# A nanobody against ferrous iron transport protein A

The nanobody covers a largely nonpolar surface on ferrous iron transport protein A from Gammaproteobacteria. An extended N-terminal segment, rich in valine and proline, leads into a short helical turn bearing a leucine, with residues from near the C-terminus alongside.

Target sequence: MSSHVNVQIPLPLAPRNQKLQVVNVTGRTETVKKLSSMGIMPNTMVEILQSADGNLIIGVGNSRIAIASSLAQKIIVQPN

Starting nanobody: QVQLQESGGGLVQPGGSLRLSCAASGRTSGYGVMSWFRQAPGKEREFVAVASKENVRTFYADSVQGRFTVSRDDAKNTVYLQMNSLKPEDTAVYYCAITVFSGGRIKGYYWGQGTQVTVSA

Structure prediction before any mutation:
């Protein structure tokens, strides 16, 4: 039996150059606040533009943000 | 179409362990991620763990980090969830899921029917 619930994955496992919707940001309050200050919060559209040396370059709106993979794994996304 | 069947759920005392299995059958690409979710009564389904192909990368929800281990056996198209140090709050129906990639994009996803895990004295 299949479910209608969209599959949610940590951002580092998402394919590049596909816009995905942030479902949740996990972790401690400090982590959530840090990502929110970068514009990363539920319902925001993000996409991976590049990955290198344990870092991701992600698109958030019109901005490009470098983020460590260890922080990016706290961003849970789903297809739009 | 991919079909997923979970097994290994049951009743266990706090501090105990269980190992869940999820076998994928049908046309499995082998090019996706396999994940575990859980849903307690009256709550939304939440992410638990995910493994990429050949276990190159694994990630966990904070609530299970250090206690649960996800792994894949890609020869058998099976994902496992080893659950140690179980707590009453781990009580839920556990679902496996597979995300299918094609052409470098997410093309589809499939869910199993779930297996009940109950942690209670």
């Amino acid at each position: 039996m299949s479910s209608h619930v969209n599959v949610q994955i940590p951002l580092p496992l998402a394919p590049r150059n596909q816009k995905l919707q942030v479902v949740n940001v996990t972790g401690r309050t400090e982590t959530v606040k840090k990502l929110s200050s970068m514009g990363i919060m539920p319902n925001t559209m993000v996409e991976i533009l590049q990955s290198a040396d344990g870092n991701l370059i992600i698109g958030v709106g019109n901005s490009r943000i470098a983020i460590a993979s260890s922080l990016a794994q706290k961003i849970i996304v789903q297809p739009n | 179409q991919v079909q997923l069947q979970e097994s290994g759920g049951g009743l266990v005392q706090p501090g105990g362990s269980l190992r869940l299995s999820c076998a994928a059958s049908g046309r499995t690409s082998g090019y996706g991620v396999m994940s575990w979710f859980r849903q307690a009564p009256g709550k939304e389904r939440e992410f638990v763990a995910v493994a990429s192909k050949e276990n190159v990368r694994t990630f966990y929800a904070d609530s299970v980090q250090g206690r649960f281990t996800v792994s894949r056996d890609d020869a058998k198209n099976t994902v496992y969830l080893q659950m140690n140090s179980l707590k009453p709050e781990d009580t839920a129906v556990y679902y496996c899921a597979i995300t299918v990639f094609s052409g470098g994009r997410i093309k589809g996803y499939y869910w199993g029917q779930g297996t009940q895990v109950t942690v209670s004295a």

All structures and shifts in binding here come from computation, not experiment. Numbering runs sequentially along each chain rather than by an antibody scheme, and residues belong to the nanobody unless marked as the target's. Each design adds swaps to the template, the best design so far, and is compared with it.

## Along the target's N-terminal segment

What follows from S35P/Y109D, when S35 in CDR1 has no steady contact and Y109 in CDR3 lies against target N6 and V7, hydrogen-bonding to the former?

Predicted affinity falls sharply, and no reliable binding mode emerges. Proline may distort the strand, or aspartate may suit the nonpolar valine poorly.

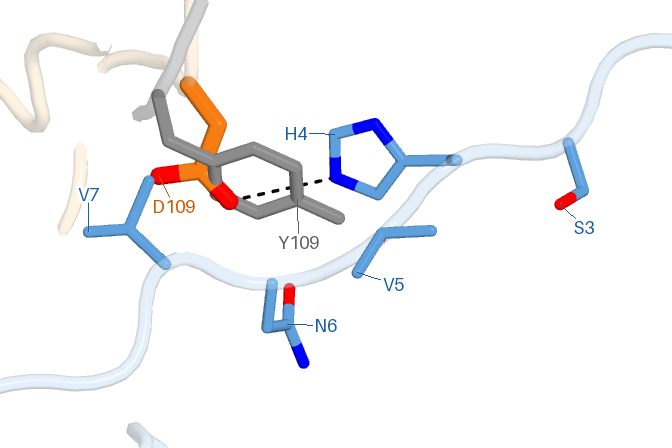
Y109D beside target N6 and V7, with the old side chain gray, the new one orange and target residues blue. Here and below, any dashes link polar atoms that lie close in one sampled model; the text follows the consensus of the predictions, so the two can differ.

R57 in CDR2 touches target L13 and hydrogen-bonds to target S69 and the P12 backbone. I106 in CDR3 rests on target P15 and P79, with a backbone hydrogen bond to target Q18. How does R57H/I106A/Y109N fare?

It is inferior by the score and cannot be placed with confidence. All three side chains shrink, plausibly giving up contact surface.

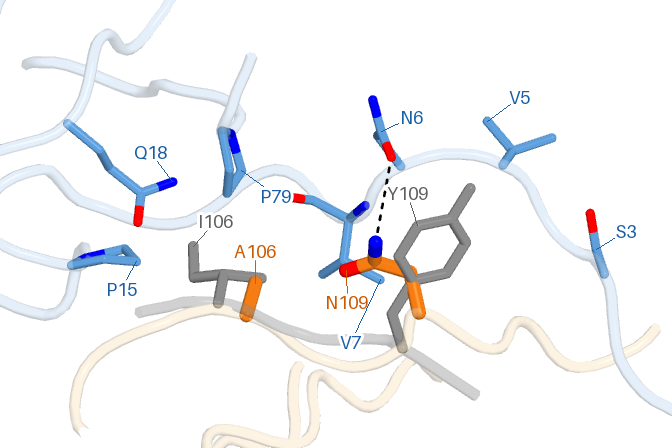
Y109N and I106A near target N6, V7, P15 and P79.

V33 in CDR1 contacts target L13. What does V33L do?

Predicted affinity rises, and this design becomes the template. L33 keeps that contact and reaches target I9, suggesting that the longer side chain fills nonpolar space better. Framework F37 also gains target V7, while R57 loses its bond to target S69.

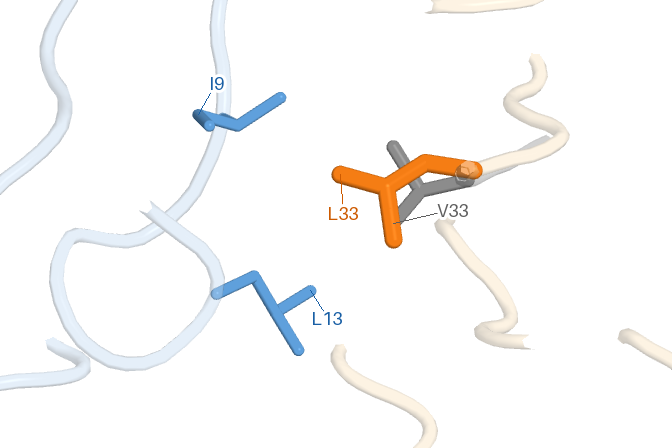
V33L with target I9 and L13.

## CDR2 and the CDR3 flank

R57 now lies on target P12 and L13, hydrogen-bonding to the proline's backbone. What is the effect of R57V?

The design is far inferior by the score, with no dependable pose. Valine probably lacks the reach needed in this template, and its side chain cannot donate a hydrogen bond.

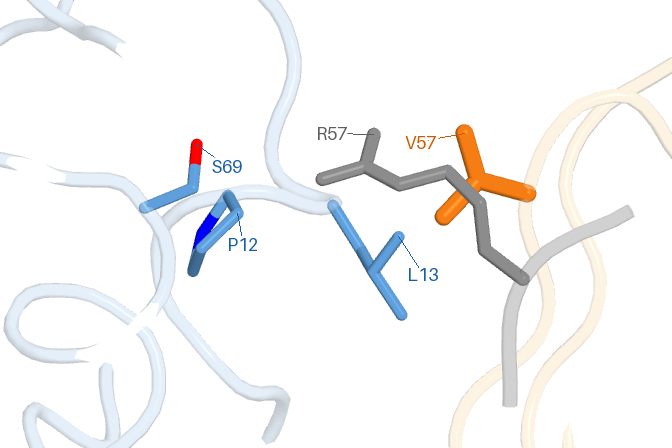
R57V near target P12, L13 and S69.

V50 sits on target P10 and L13, T99 grazes target V7 and I9, and R105 touches target Q18 while hydrogen-bonding to the target N17 backbone. What about V50Y/T99P/R105S?

A large fall in predicted affinity follows, and the placement is uncertain. Crowding by tyrosine, backbone strain from proline and loss of the arginine could each contribute.

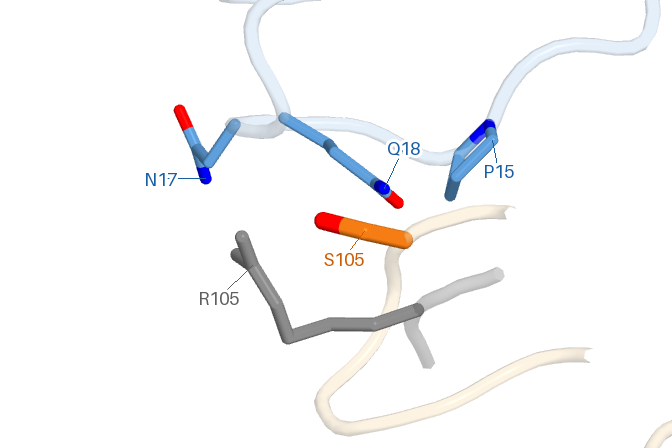
R105S laid onto the template's pose, near target P15, N17 and Q18.

S52 has no steady contact, R57 meets target P12 and L13, and Y109 meets target N6 and V7. How does S52T/R57E/Y109P compare?

By the score it is far inferior, and no convincing complex forms in the model. The charge reversal at 57 or proline's constraint on CDR3 may be responsible.

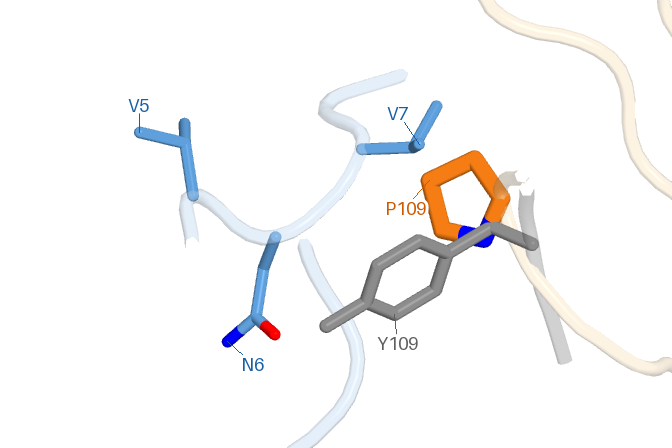
Y109P laid onto the template's pose, beside target V5, N6 and V7.

Like S52, G108 has no steady partner, while Y109 still holds target N6 and V7. What comes of S52T/G108R/Y109V?

This design is superior by the score, and all three swaps enter the template. T52 meets target L13 and V109 meets target V7, while R108 finds no lasting contact. Framework R45 and F47 gain backbone hydrogen bonds to target Q8, and F47 reaches target I76. Meanwhile L33 loses target I9, and R57 loses its hydrogen bond and its packing against target L13. The nanobody seems to settle differently, though no single swap can be credited.

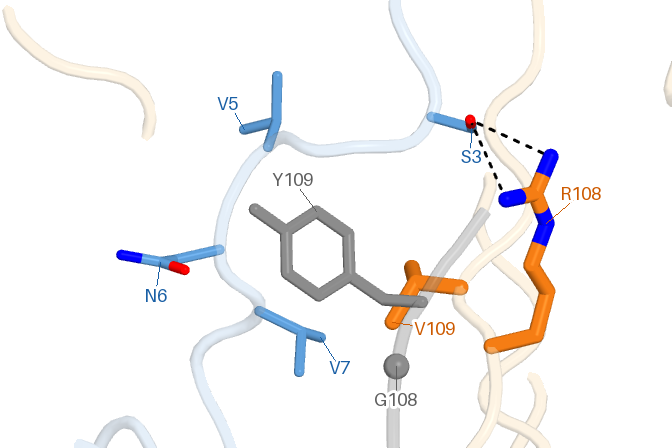
Y109V and G108R beside target V5, N6 and V7.

## Around target L13 and P15, and out to CDR1

T52 rests against target L13, and F101 against target P15. What happens with T52N/F101Y?

Predicted affinity falls steeply. N52 only brushes the leucine, while Y101 keeps the proline contact and hydrogen-bonds to the target L13 backbone. Burying polar groups on this nonpolar patch may cost more than the new bond repays.

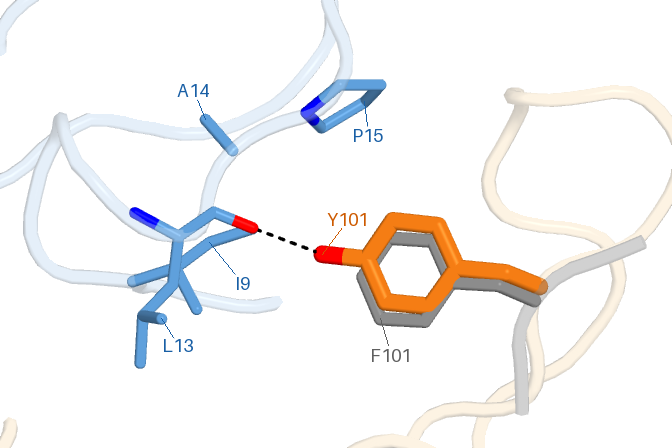
F101Y near target I9, L13, A14 and P15.

With T99 just grazing target V7 and F101 on target P15, how does T99Y/F101I perform?

It proves far inferior by the score, and its pose is unresolved. Tyrosine may be too bulky at 99, and isoleucine lacks a flat ring to lay against the proline.

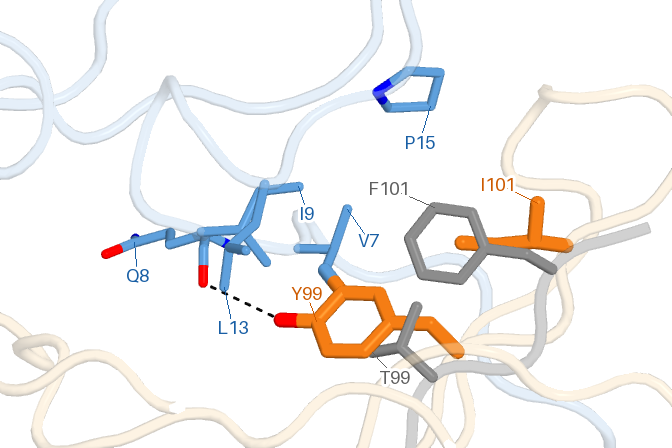
T99Y and F101I near target V7, I9, L13 and P15.

S29 in CDR1 makes no steady contact. Does S29P matter?

Predicted affinity is essentially unchanged, so the template keeps serine. P29 also stays clear of the target, which probably explains the indifference.

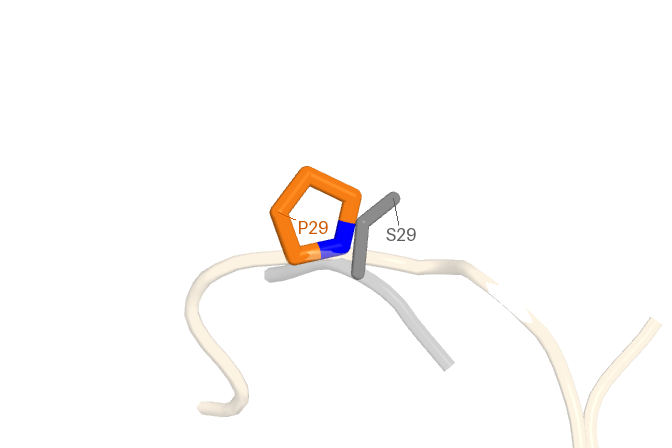
S29P, with no target residue close enough to draw.

## CDR3 and the rim of the interface

T99 skims target V7, and G104 skims target P15 and Q18. What does T99L/G104F bring?

Predicted affinity falls a long way, leaving no trustworthy pose. The larger side chains may not fit, or the loop may need glycine's flexibility.

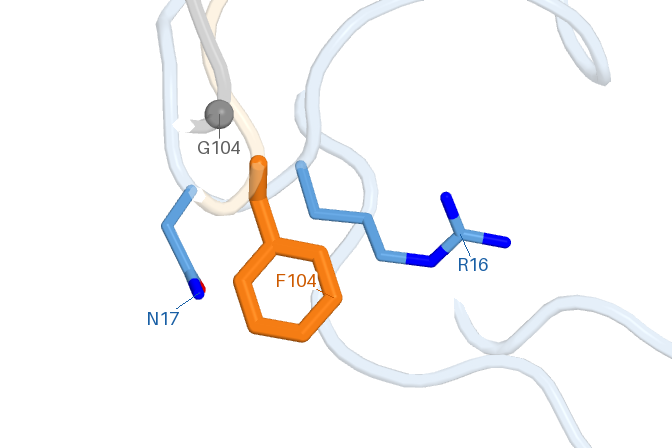
G104F near target R16 and N17.

What about T99I alone, at that same light contact with target V7?

The design is inferior by the score. I99 packs against the valine, but F47 loses target Q8 and I76, and T52 loses target L13. Extra bulk here seems to buy one contact by prying others apart.

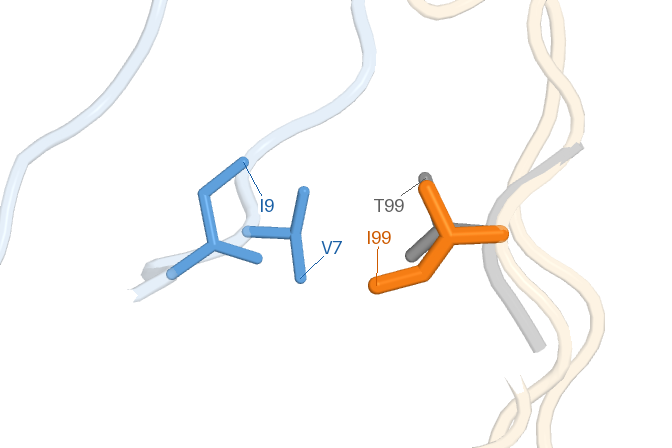
T99I with target V7 and I9.

R57 now only brushes target P12 and L13, R105 lies on target Q18, and I106 spans target P15 and P79. Where does R57F/R105K/I106L stand?

It is far inferior by the score. F57 has no steady partner, K105 scarcely reaches target Q18, and L106 retains only target P79. The thinner packing suggests that even chemically similar replacements can have an unsuitable shape.

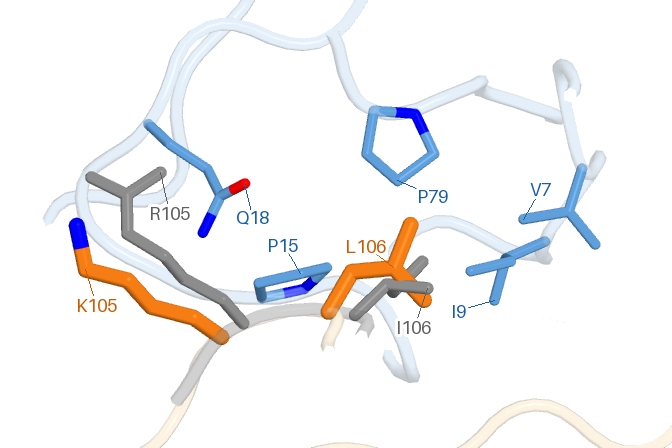
I106L and R105K near target P15, Q18 and P79.

Neither Y31 in CDR1 nor K107 in CDR3 touches the target steadily. What results from Y31D/K107S?

Predicted affinity rises, and the template takes both swaps. D31 makes no steady contact and S107 merely grazes target V5, so the contacts do not explain the gain. Lower net charge or altered loop preferences might.

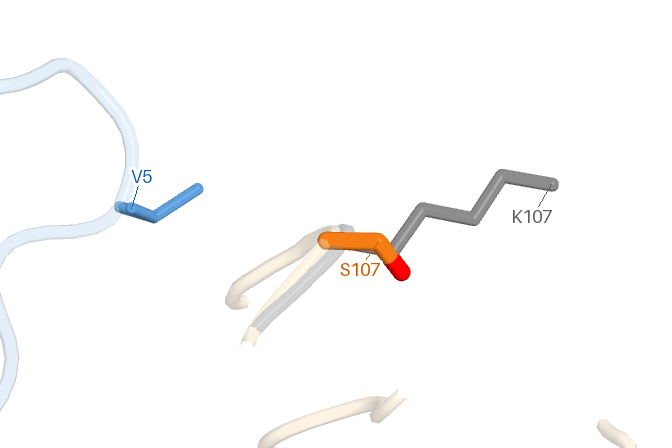
K107S beside target V5.

T99 still lightly touches target V7, as G104 does target P15 and Q18. How does T99K/G104V turn out?

Predicted affinity falls heavily, and the model finds no reliable placement. Lysine brings length and charge to an apparently tight, nonpolar site, while valine may restrict the loop.

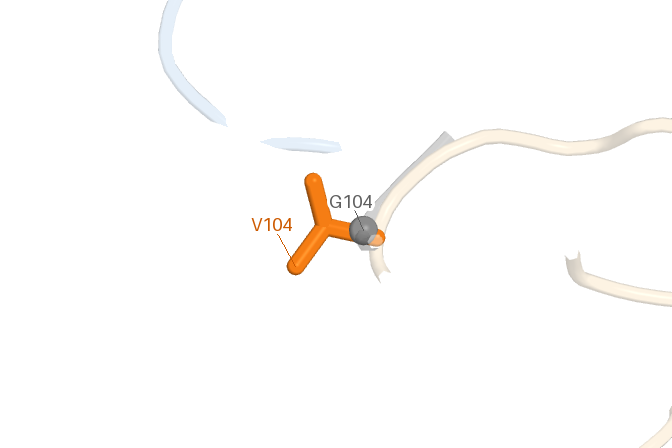
G104V laid onto the template's pose, with no target residue close enough to draw.

T52 contacts target L13, R105 contacts target Q18, and S107 grazes target V5. What does T52V/R105K/S107T change?

The result is inferior by the score. V52 and T107 keep their predecessors' contacts, but K105 only skims target P15 and Q18. Losing arginine's broad guanidinium group is a plausible cause, although that swap is never tested alone.

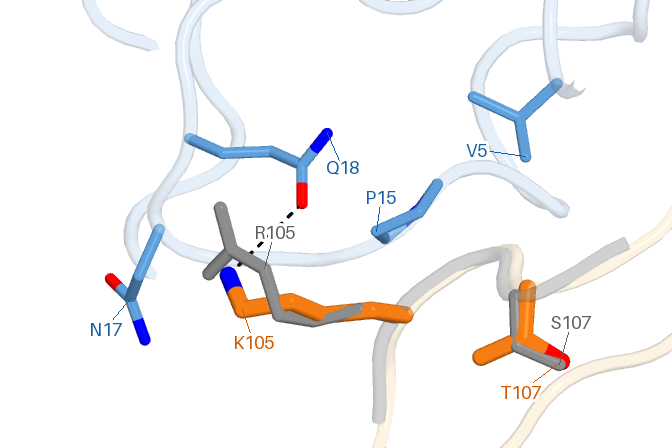
R105K and S107T near target V5, P15 and Q18.

## The whole interface

The best design carries Y31D/V33L/S52T/K107S/G108R/Y109V. It is far superior to the start by the score, and its interface is modelled with moderate confidence.

Final nanobody: QVQLQESGGGLVQPGGSLRLSCAASGRTSGDGLMSWFRQAPGKEREFVAVATKENVRTFYADSVQGRFTVSRDDAKNTVYLQMNSLKPEDTAVYYCAITVFSGGRISRVYWGQGTQVTVSA

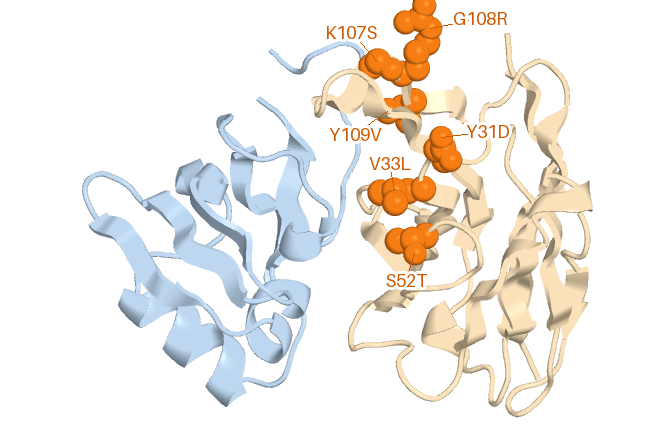
The final complex, with the target pale blue, the nanobody pale orange and side chains that differ from the start as orange spheres.

The predictions favor modestly sized side chains with nonpolar surface around target L13, supplied by L33, V50 and T52. Aromatic rings cover the target's prolines: F47 and F59 on target P10, F59 on target P12, and F101 on target P15. Along the N-terminal segment, F37 and the branched I106 and V109 cover target V5 and V7 between them, while R45 and F47 make backbone hydrogen bonds to target Q8. At the edges, acidic D62 pairs with target K74, and the long R105 lies on target Q18.

The predictions also favor keeping threonine at 99 and arginine at 57 and, on evidence from combined swaps only, glycine at 104. They argue against extra bulk at 99 and, less certainly, against more polar side chains at 52 and 101, lysine at 105, and proline at 35, 99 or 109.